# Reading edits at an antibody interface with a Radical SAM protein

The starting design is an antibody Fv whose heavy chain (HC) and light chain (LC) sit against a helix and the neighbouring strand and loop of a bacterial Radical SAM protein, or possibly one domain of it.

Target sequence: MSLTYYVSKIQQSTGEHEVHDETCSVLPRPENRIELGKFSGCWPAVSAARKIYLTADGCKICSAGCHTR

Starting design: VH: EVQLVQSGAEVKKPGSSVKVSCKASGGTSNIYQISWVRQAPGQGLEWMGAIIPFIDLKNYAQKFQGRVTITADESTSTAYMELSSLRSEDTAVYYCARDPDDDSNLYYWGQGTLVTVSS VL: NFMLTQPHSVSESPGKTVTISCTRSSGSISKSPVQWYQQRPGSAPTTVIYEDNKRPSGVPDRFSGSIDSSSNSASLTISGLKTEDEADYYCQSRELTEMRMVFGGGTKLTVL

All structures and effects here are computed, with outcomes judged from interface scores rather than by experiment. Numbering is sequential along each chain. Binder residues always carry HC or LC, and residues without a prefix belong to the target.

On the target helix, HC D99 forms a salt bridge with K51, while HC I52 and HC L57 rest against target I52. HC I31 lies across A48, K51 and the strand residue F39, and HC I55 meets L36. LC R94 hydrogen-bonds to the backbone of K51 and I52, and LC L96 pairs backbone to backbone with the loop residue L54. Both also pack against L54, and LC T97 touches Y53.

Each trial edits the parent, meaning the best design so far.

## Trial 1: LC R94M and LC L96I

Problem: LC R94 bonds to the helix backbone, LC L96 bonds to the L54 backbone, and both pack against L54. What happens with methionine and isoleucine in their places?

Solution: Predicted affinity falls, and the parent stays. The variant cannot be placed reliably, so its contacts are unknown. Methionine cannot donate arginine's hydrogen bonds, a plausible cost, but either edit could be responsible.

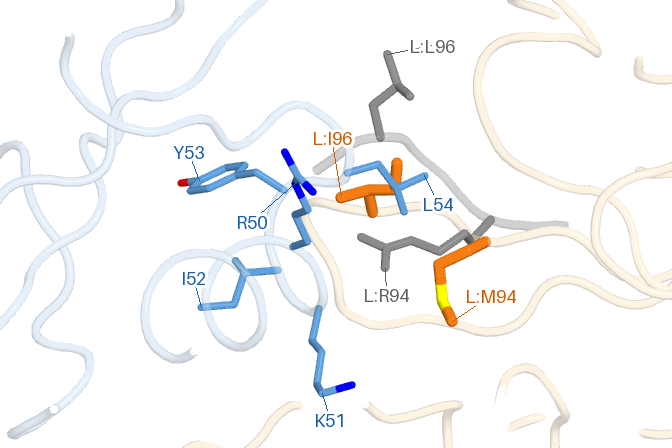
LC R94M and LC L96I, overlaid on the parent's pose near R50, K51, I52, Y53 and L54, with old side chains gray, new ones orange and target residues blue. Here and below, any dashes link polar atoms that lie close in one sampled model; some don't hold up in repeat predictions, and the text doesn't count them.

## Trial 2: HC F54E

Problem: HC F54 has no consistent contact with the target. How does glutamate fare there?

Solution: The variant is predicted to bind worse and is set aside. No dependable pose emerges, so contacts cannot explain the result. The aromatic ring may help support its own loop.

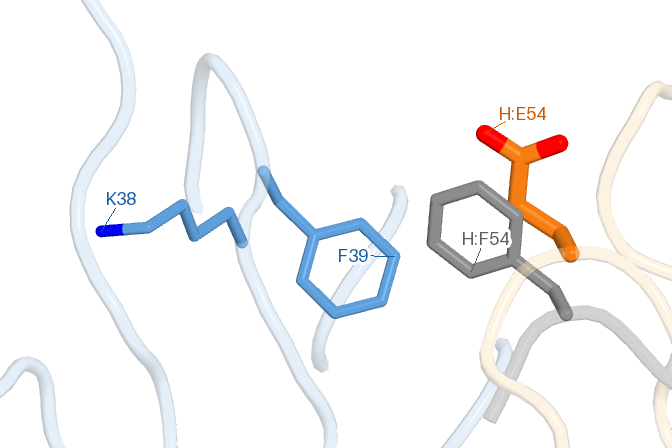
HC F54E beside target K38 and F39.

## Trial 3: HC Q33I and LC M99I

Problem: HC Q33 only grazes K51, and LC M99 brushes K51 and I52. What follows when both become isoleucine?

Solution: Predicted affinity rises sharply, and both edits enter the parent. HC I33 packs against K51, while LC I99 remains a glancing contact. HC I31 gains a backbone hydrogen bond to K51, and LC P33 loses its packing on L54. Covering lysine's hydrocarbon stem with a nonpolar side chain may help, though neither edit can be credited alone.

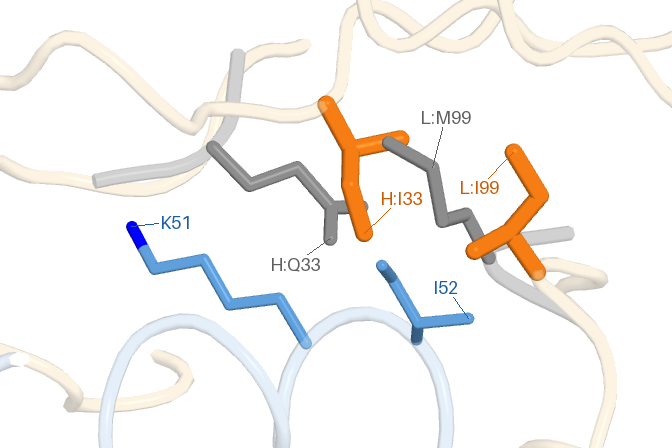
HC Q33I and LC M99I with target K51 and I52.

## Trial 4: LC E95D

Problem: LC E95 makes only faint contact with L54. Aspartate keeps the charge on a shorter side chain. What is the effect?

Solution: The variant is inferior by the score, so glutamate stays. LC D95 touches L54 just as faintly, leaving the loss unexplained by contacts.

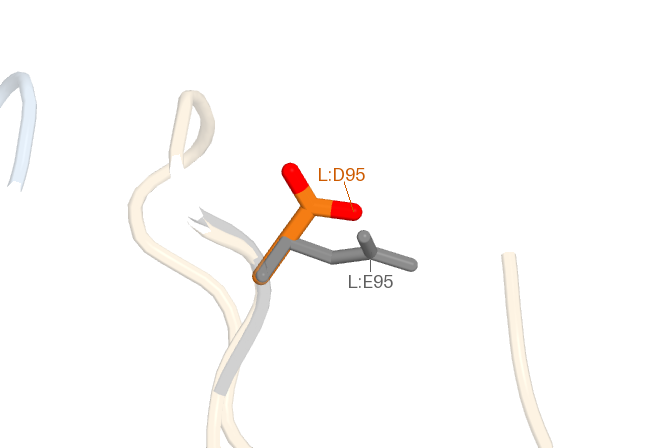
LC E95D, with no target residue near enough to draw.

## Trial 5: HC I31Y

Problem: HC I31 packs against A48 and K51, and its backbone hydrogen-bonds to K51. What does tyrosine do here?

Solution: The edit is predicted to boost binding and is carried forward. HC Y31 spans L36, F39, A48 and K51 and hydrogen-bonds to the L36 backbone. HC I55 picks up packing on L36, as does LC I99 on target I52, while HC D99 loses its packing on K51 and HC D103 its bond to S47. The ring probably suits this largely nonpolar patch between strand and helix, with the hydroxyl reaching a backbone partner.

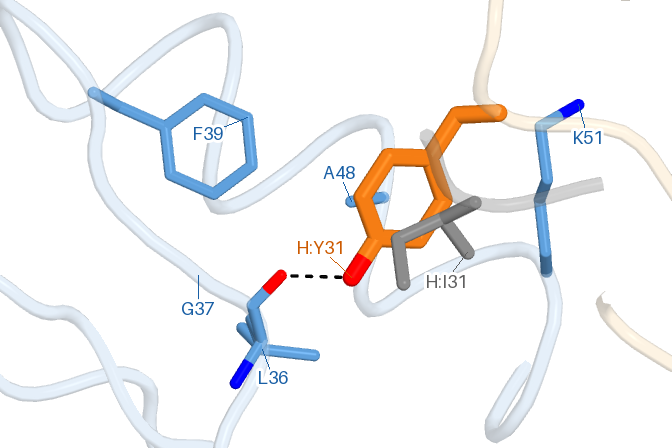
HC I31Y among target L36, G37, F39, A48 and K51.

## Trial 6: LC R94F

Problem: LC R94 hydrogen-bonds to the backbone of K51 and I52 and lies against L54. How does phenylalanine compare?

Solution: This design is predicted to bind much more weakly, and the parent stands. LC F94 merely skims L54. LC T97 and LC E98 add packing, but HC Y31 loses its L36 bond and F39 contact, and HC D103 its salt bridge with K51. Arginine likely anchors the binder to backbone carbonyls at the helix end, which phenylalanine cannot do.

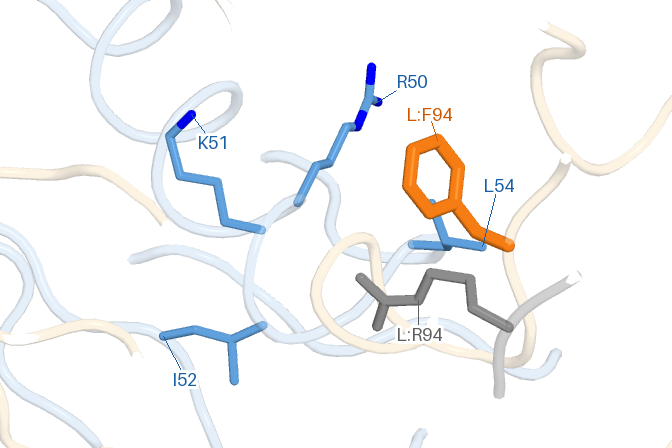
LC R94F near target R50, K51, I52 and L54.

## Trial 7: HC I52L

Problem: HC I52 rests against target I52. What comes of switching to its isomer, leucine?

Solution: Predicted affinity is about unchanged, and the parent is kept. HC L52 makes the same contact, although HC Y31 stops packing on K51. Either branched nonpolar shape seems to serve.

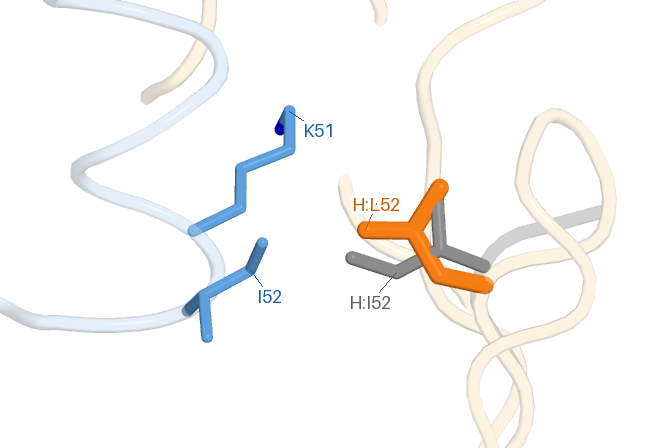
HC I52L with target K51 and I52.

## Trial 8: HC Y31A and LC E95I

Problem: HC Y31 bonds to the L36 backbone and covers L36, F39, A48 and K51, while LC E95 grazes L54. What do alanine and isoleucine bring?

Solution: Predicted affinity falls steeply, and neither edit is kept. The complex has no trustworthy pose. Removing tyrosine's broad contact is a likely cause, but this trial cannot separate the two edits.

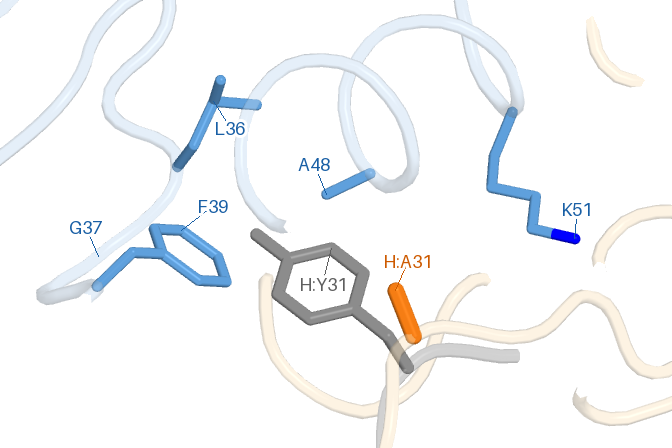
HC Y31A with target L36, G37, F39, A48 and K51.

## Trial 9: HC Y31K

Problem: HC Y31 bridges the strand at L36 and F39 and the helix at A48 and K51. How does a long, positively charged lysine perform?

Solution: It is far inferior by the score and is dropped. HC K31 retains only the F39 packing, and LC I99 loses its packing on target I52, despite new contacts from HC I52, HC I55 and HC D103. A flexible chain probably covers the patch poorly, and its charge may be unwelcome near K51.

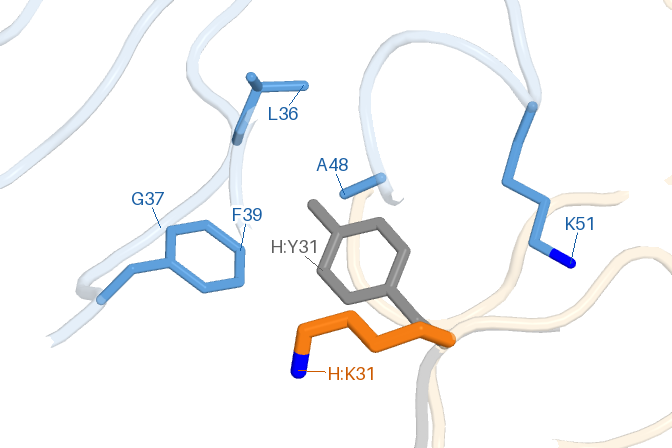
HC Y31K beside target L36, G37, F39, A48 and K51.

## Trial 10: HC D103N

Problem: HC D103 forms a salt bridge with K51. What happens with asparagine, similar in shape but neutral?

Solution: Predicted binding holds about level, and aspartate stays. HC N103 hydrogen-bonds to S47 and K51, which may make up for the lost charge pair.

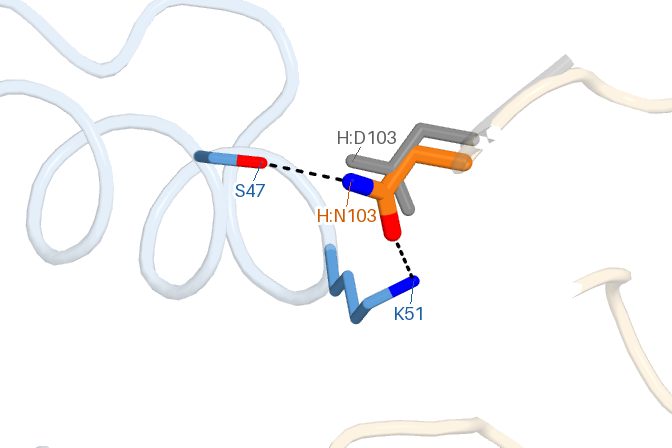
HC D103N with target S47 and K51.

## Trial 11: LC P33E

Problem: LC P33 lightly brushes L54. What is the result of placing glutamate there?

Solution: The two designs are comparable by the score, so the parent remains. LC E33 makes no lasting target contact, suggesting that this position contributes little.

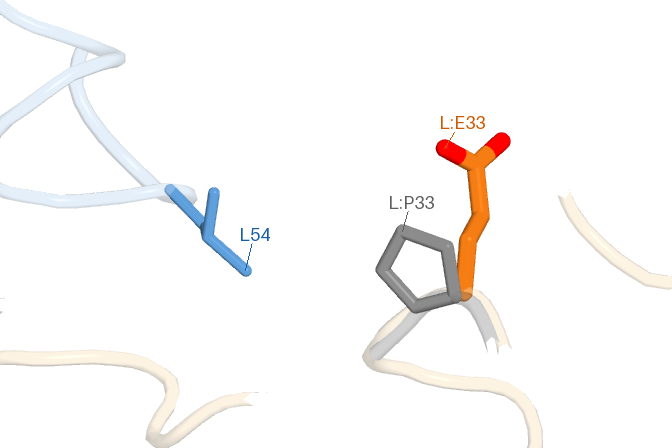
LC P33E near target L54.

## Trial 12: HC Y31G

Problem: HC Y31 lies over L36, F39, A48 and K51 and bonds to the strand backbone. Glycine trades the side chain for flexibility. How does that turn out?

Solution: The edit is predicted to diminish binding greatly and is discarded. HC G31 scarcely reaches K51, and LC I99 no longer packs on target I52. The likely cost is leaving the patch uncovered and the L36 backbone without its partner.

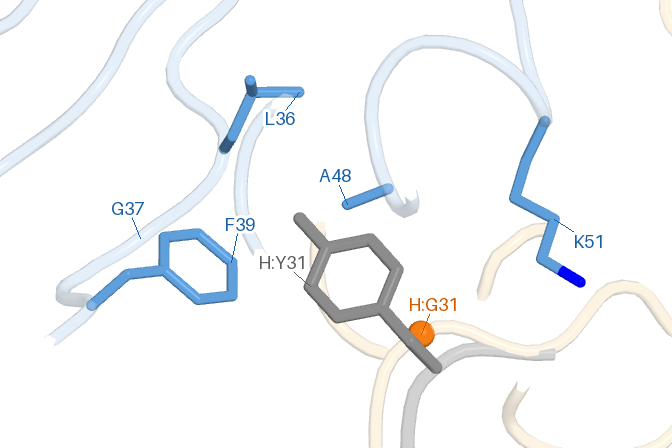
HC Y31G with target L36, G37, F39, A48 and K51.

## Trial 13: HC D99E

Problem: HC D99 pairs its charge with K51. What does the longer glutamate do?

Solution: Predicted affinity hardly moves, and the parent is retained. HC E99 forms the same salt bridge, perhaps because the flexible lysine accommodates either length.

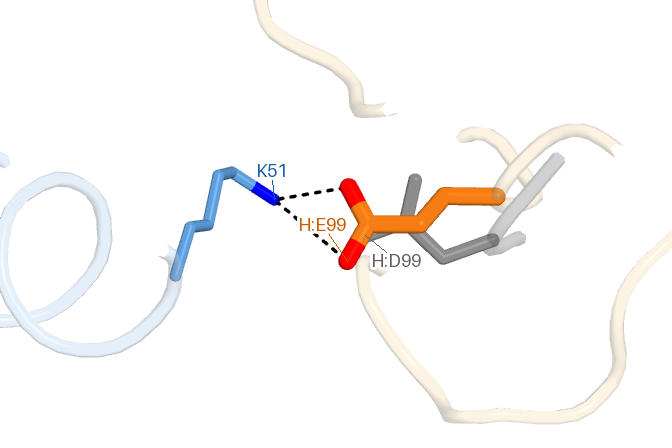
HC D99E beside target K51.

## Trial 14: HC Y31E

Problem: HC Y31 contacts L36, F39 and A48 as well as the positively charged K51. How does a negatively charged glutamate fare?

Solution: The variant is predicted to bind far worse, so tyrosine stays. HC E31 makes only a backbone hydrogen bond to K51, with no salt bridge, and the surrounding contacts shift as they do with HC Y31K. Since both charges fare badly, the patch appears to favor broad nonpolar coverage.

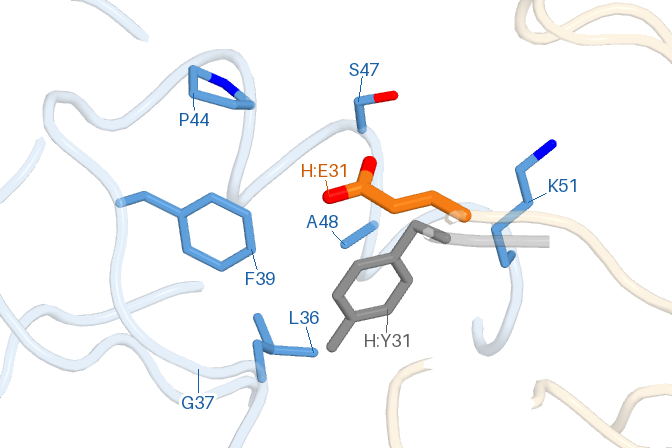
HC Y31E among target L36, G37, F39, P44, S47, A48 and K51.

## Trial 15: HC I55Y

Problem: HC I55 packs against L36. What follows from giving it tyrosine's ring and hydroxyl?

Solution: Predicted affinity falls a long way, and the edit is not kept. HC Y55 packs on L36 and target I52 and bonds to the L36 backbone, while HC Y31 loses both its bond and its packing there. Other contacts appear, but the salt bridge from HC D103 to K51 breaks. The two tyrosines seem to compete for the same site.

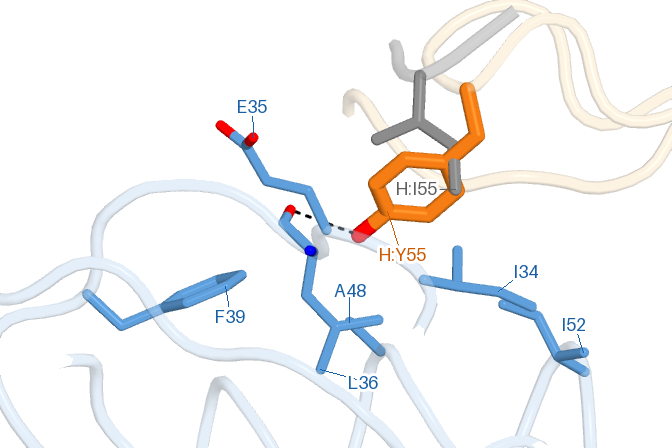
HC I55Y near target I34, E35, L36, F39, A48 and I52.

## Trial 16: HC I55F

Problem: HC I55, which rests on L36, now becomes phenylalanine, a ring without the hydroxyl. How does this compare with the parent?

Solution: It is predicted to bind more weakly, though the loss is smaller than with tyrosine, and isoleucine stays. HC F55 packs on L36 and target I52. Despite gains elsewhere, HC Y31 loses its L36 bond and its packing on L36 and K51. Bulk alone therefore seems enough to displace HC Y31.

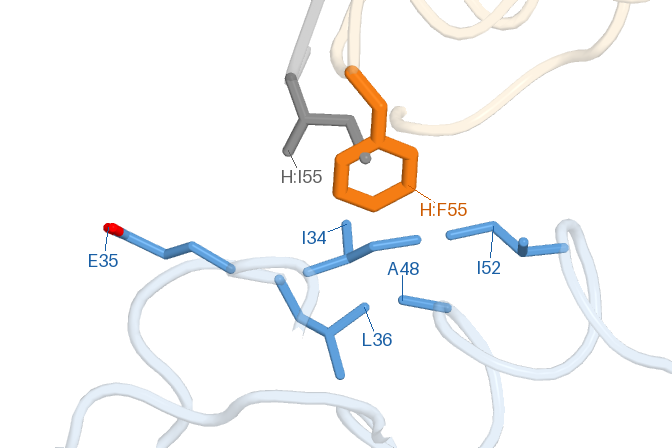
HC I55F near target I34, E35, L36, A48 and I52.

## Trial 17: HC P100K

Problem: HC P100 has no persistent target contact. What happens when lysine replaces it?

Solution: The variant is predicted to bind more tightly and becomes the parent. HC K100 has no persistent contact either. HC D103 moves its salt bridge from K51 to R50, and HC I52 gains packing on K51, while HC Y31 loses packing on K51 and LC T97 on Y53. The effect looks indirect: removing proline may let the loop settle differently.

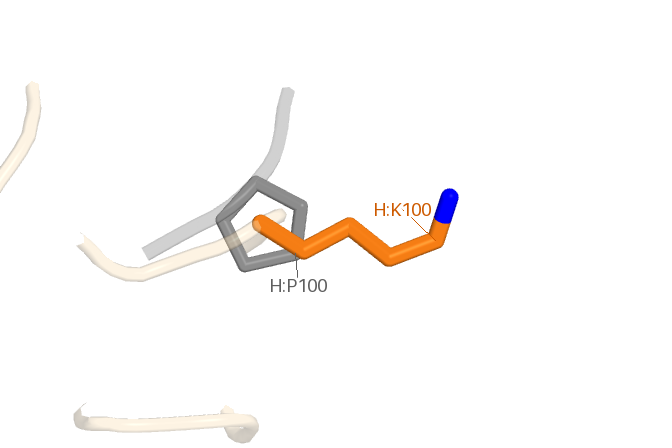
HC P100K, with no target residue close enough to show.

## The resulting design

The best design overall carries HC I31Y, HC Q33I, HC P100K and LC M99I. It is predicted to bind far better than the starting design, and its interface is modelled with confidence.

Final sequences: VH: EVQLVQSGAEVKKPGSSVKVSCKASGGTSNYYIISWVRQAPGQGLEWMGAIIPFIDLKNYAQKFQGRVTITADESTSTAYMELSSLRSEDTAVYYCARDKDDDSNLYYWGQGTLVTVSS VL: NFMLTQPHSVSESPGKTVTISCTRSSGSISKSPVQWYQQRPGSAPTTVIYEDNKRPSGVPDRFSGSIDSSSNSASLTISGLKTEDEADYYCQSRELTEIRMVFGGGTKLTVL

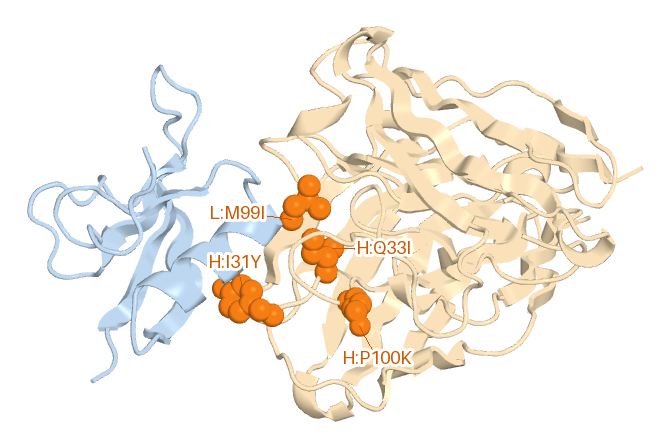
The whole final complex, with the target pale blue, the binder pale orange and side chains that differ from the start as orange spheres.

## What this target wants from a binder

The predictions favor tyrosine at HC 31, covering L36, F39 and A48 and bonding to the L36 backbone. Beside it, they prefer a compact isoleucine at HC 55.

On the helix, the favored design surrounds K51 and I52 with aliphatic side chains at HC 33, HC 52, HC 57 and LC 99, though only HC 52 is varied alone. Either acid at HC 99 pairs with K51, and aspartate or asparagine serves at HC 103. Where the helix meets the loop, the predictions favor arginine at LC 94 as a hydrogen-bond donor, alongside the backbone pairing of LC L96 with L54.

They argue against glycine or a charged residue at HC 31, aromatic rings at HC 55 and phenylalanine at LC 94. Positions with little direct contact also matter: predicted binding is better with lysine than proline at HC 100, with phenylalanine than glutamate at HC 54, and with glutamate than aspartate at LC 95.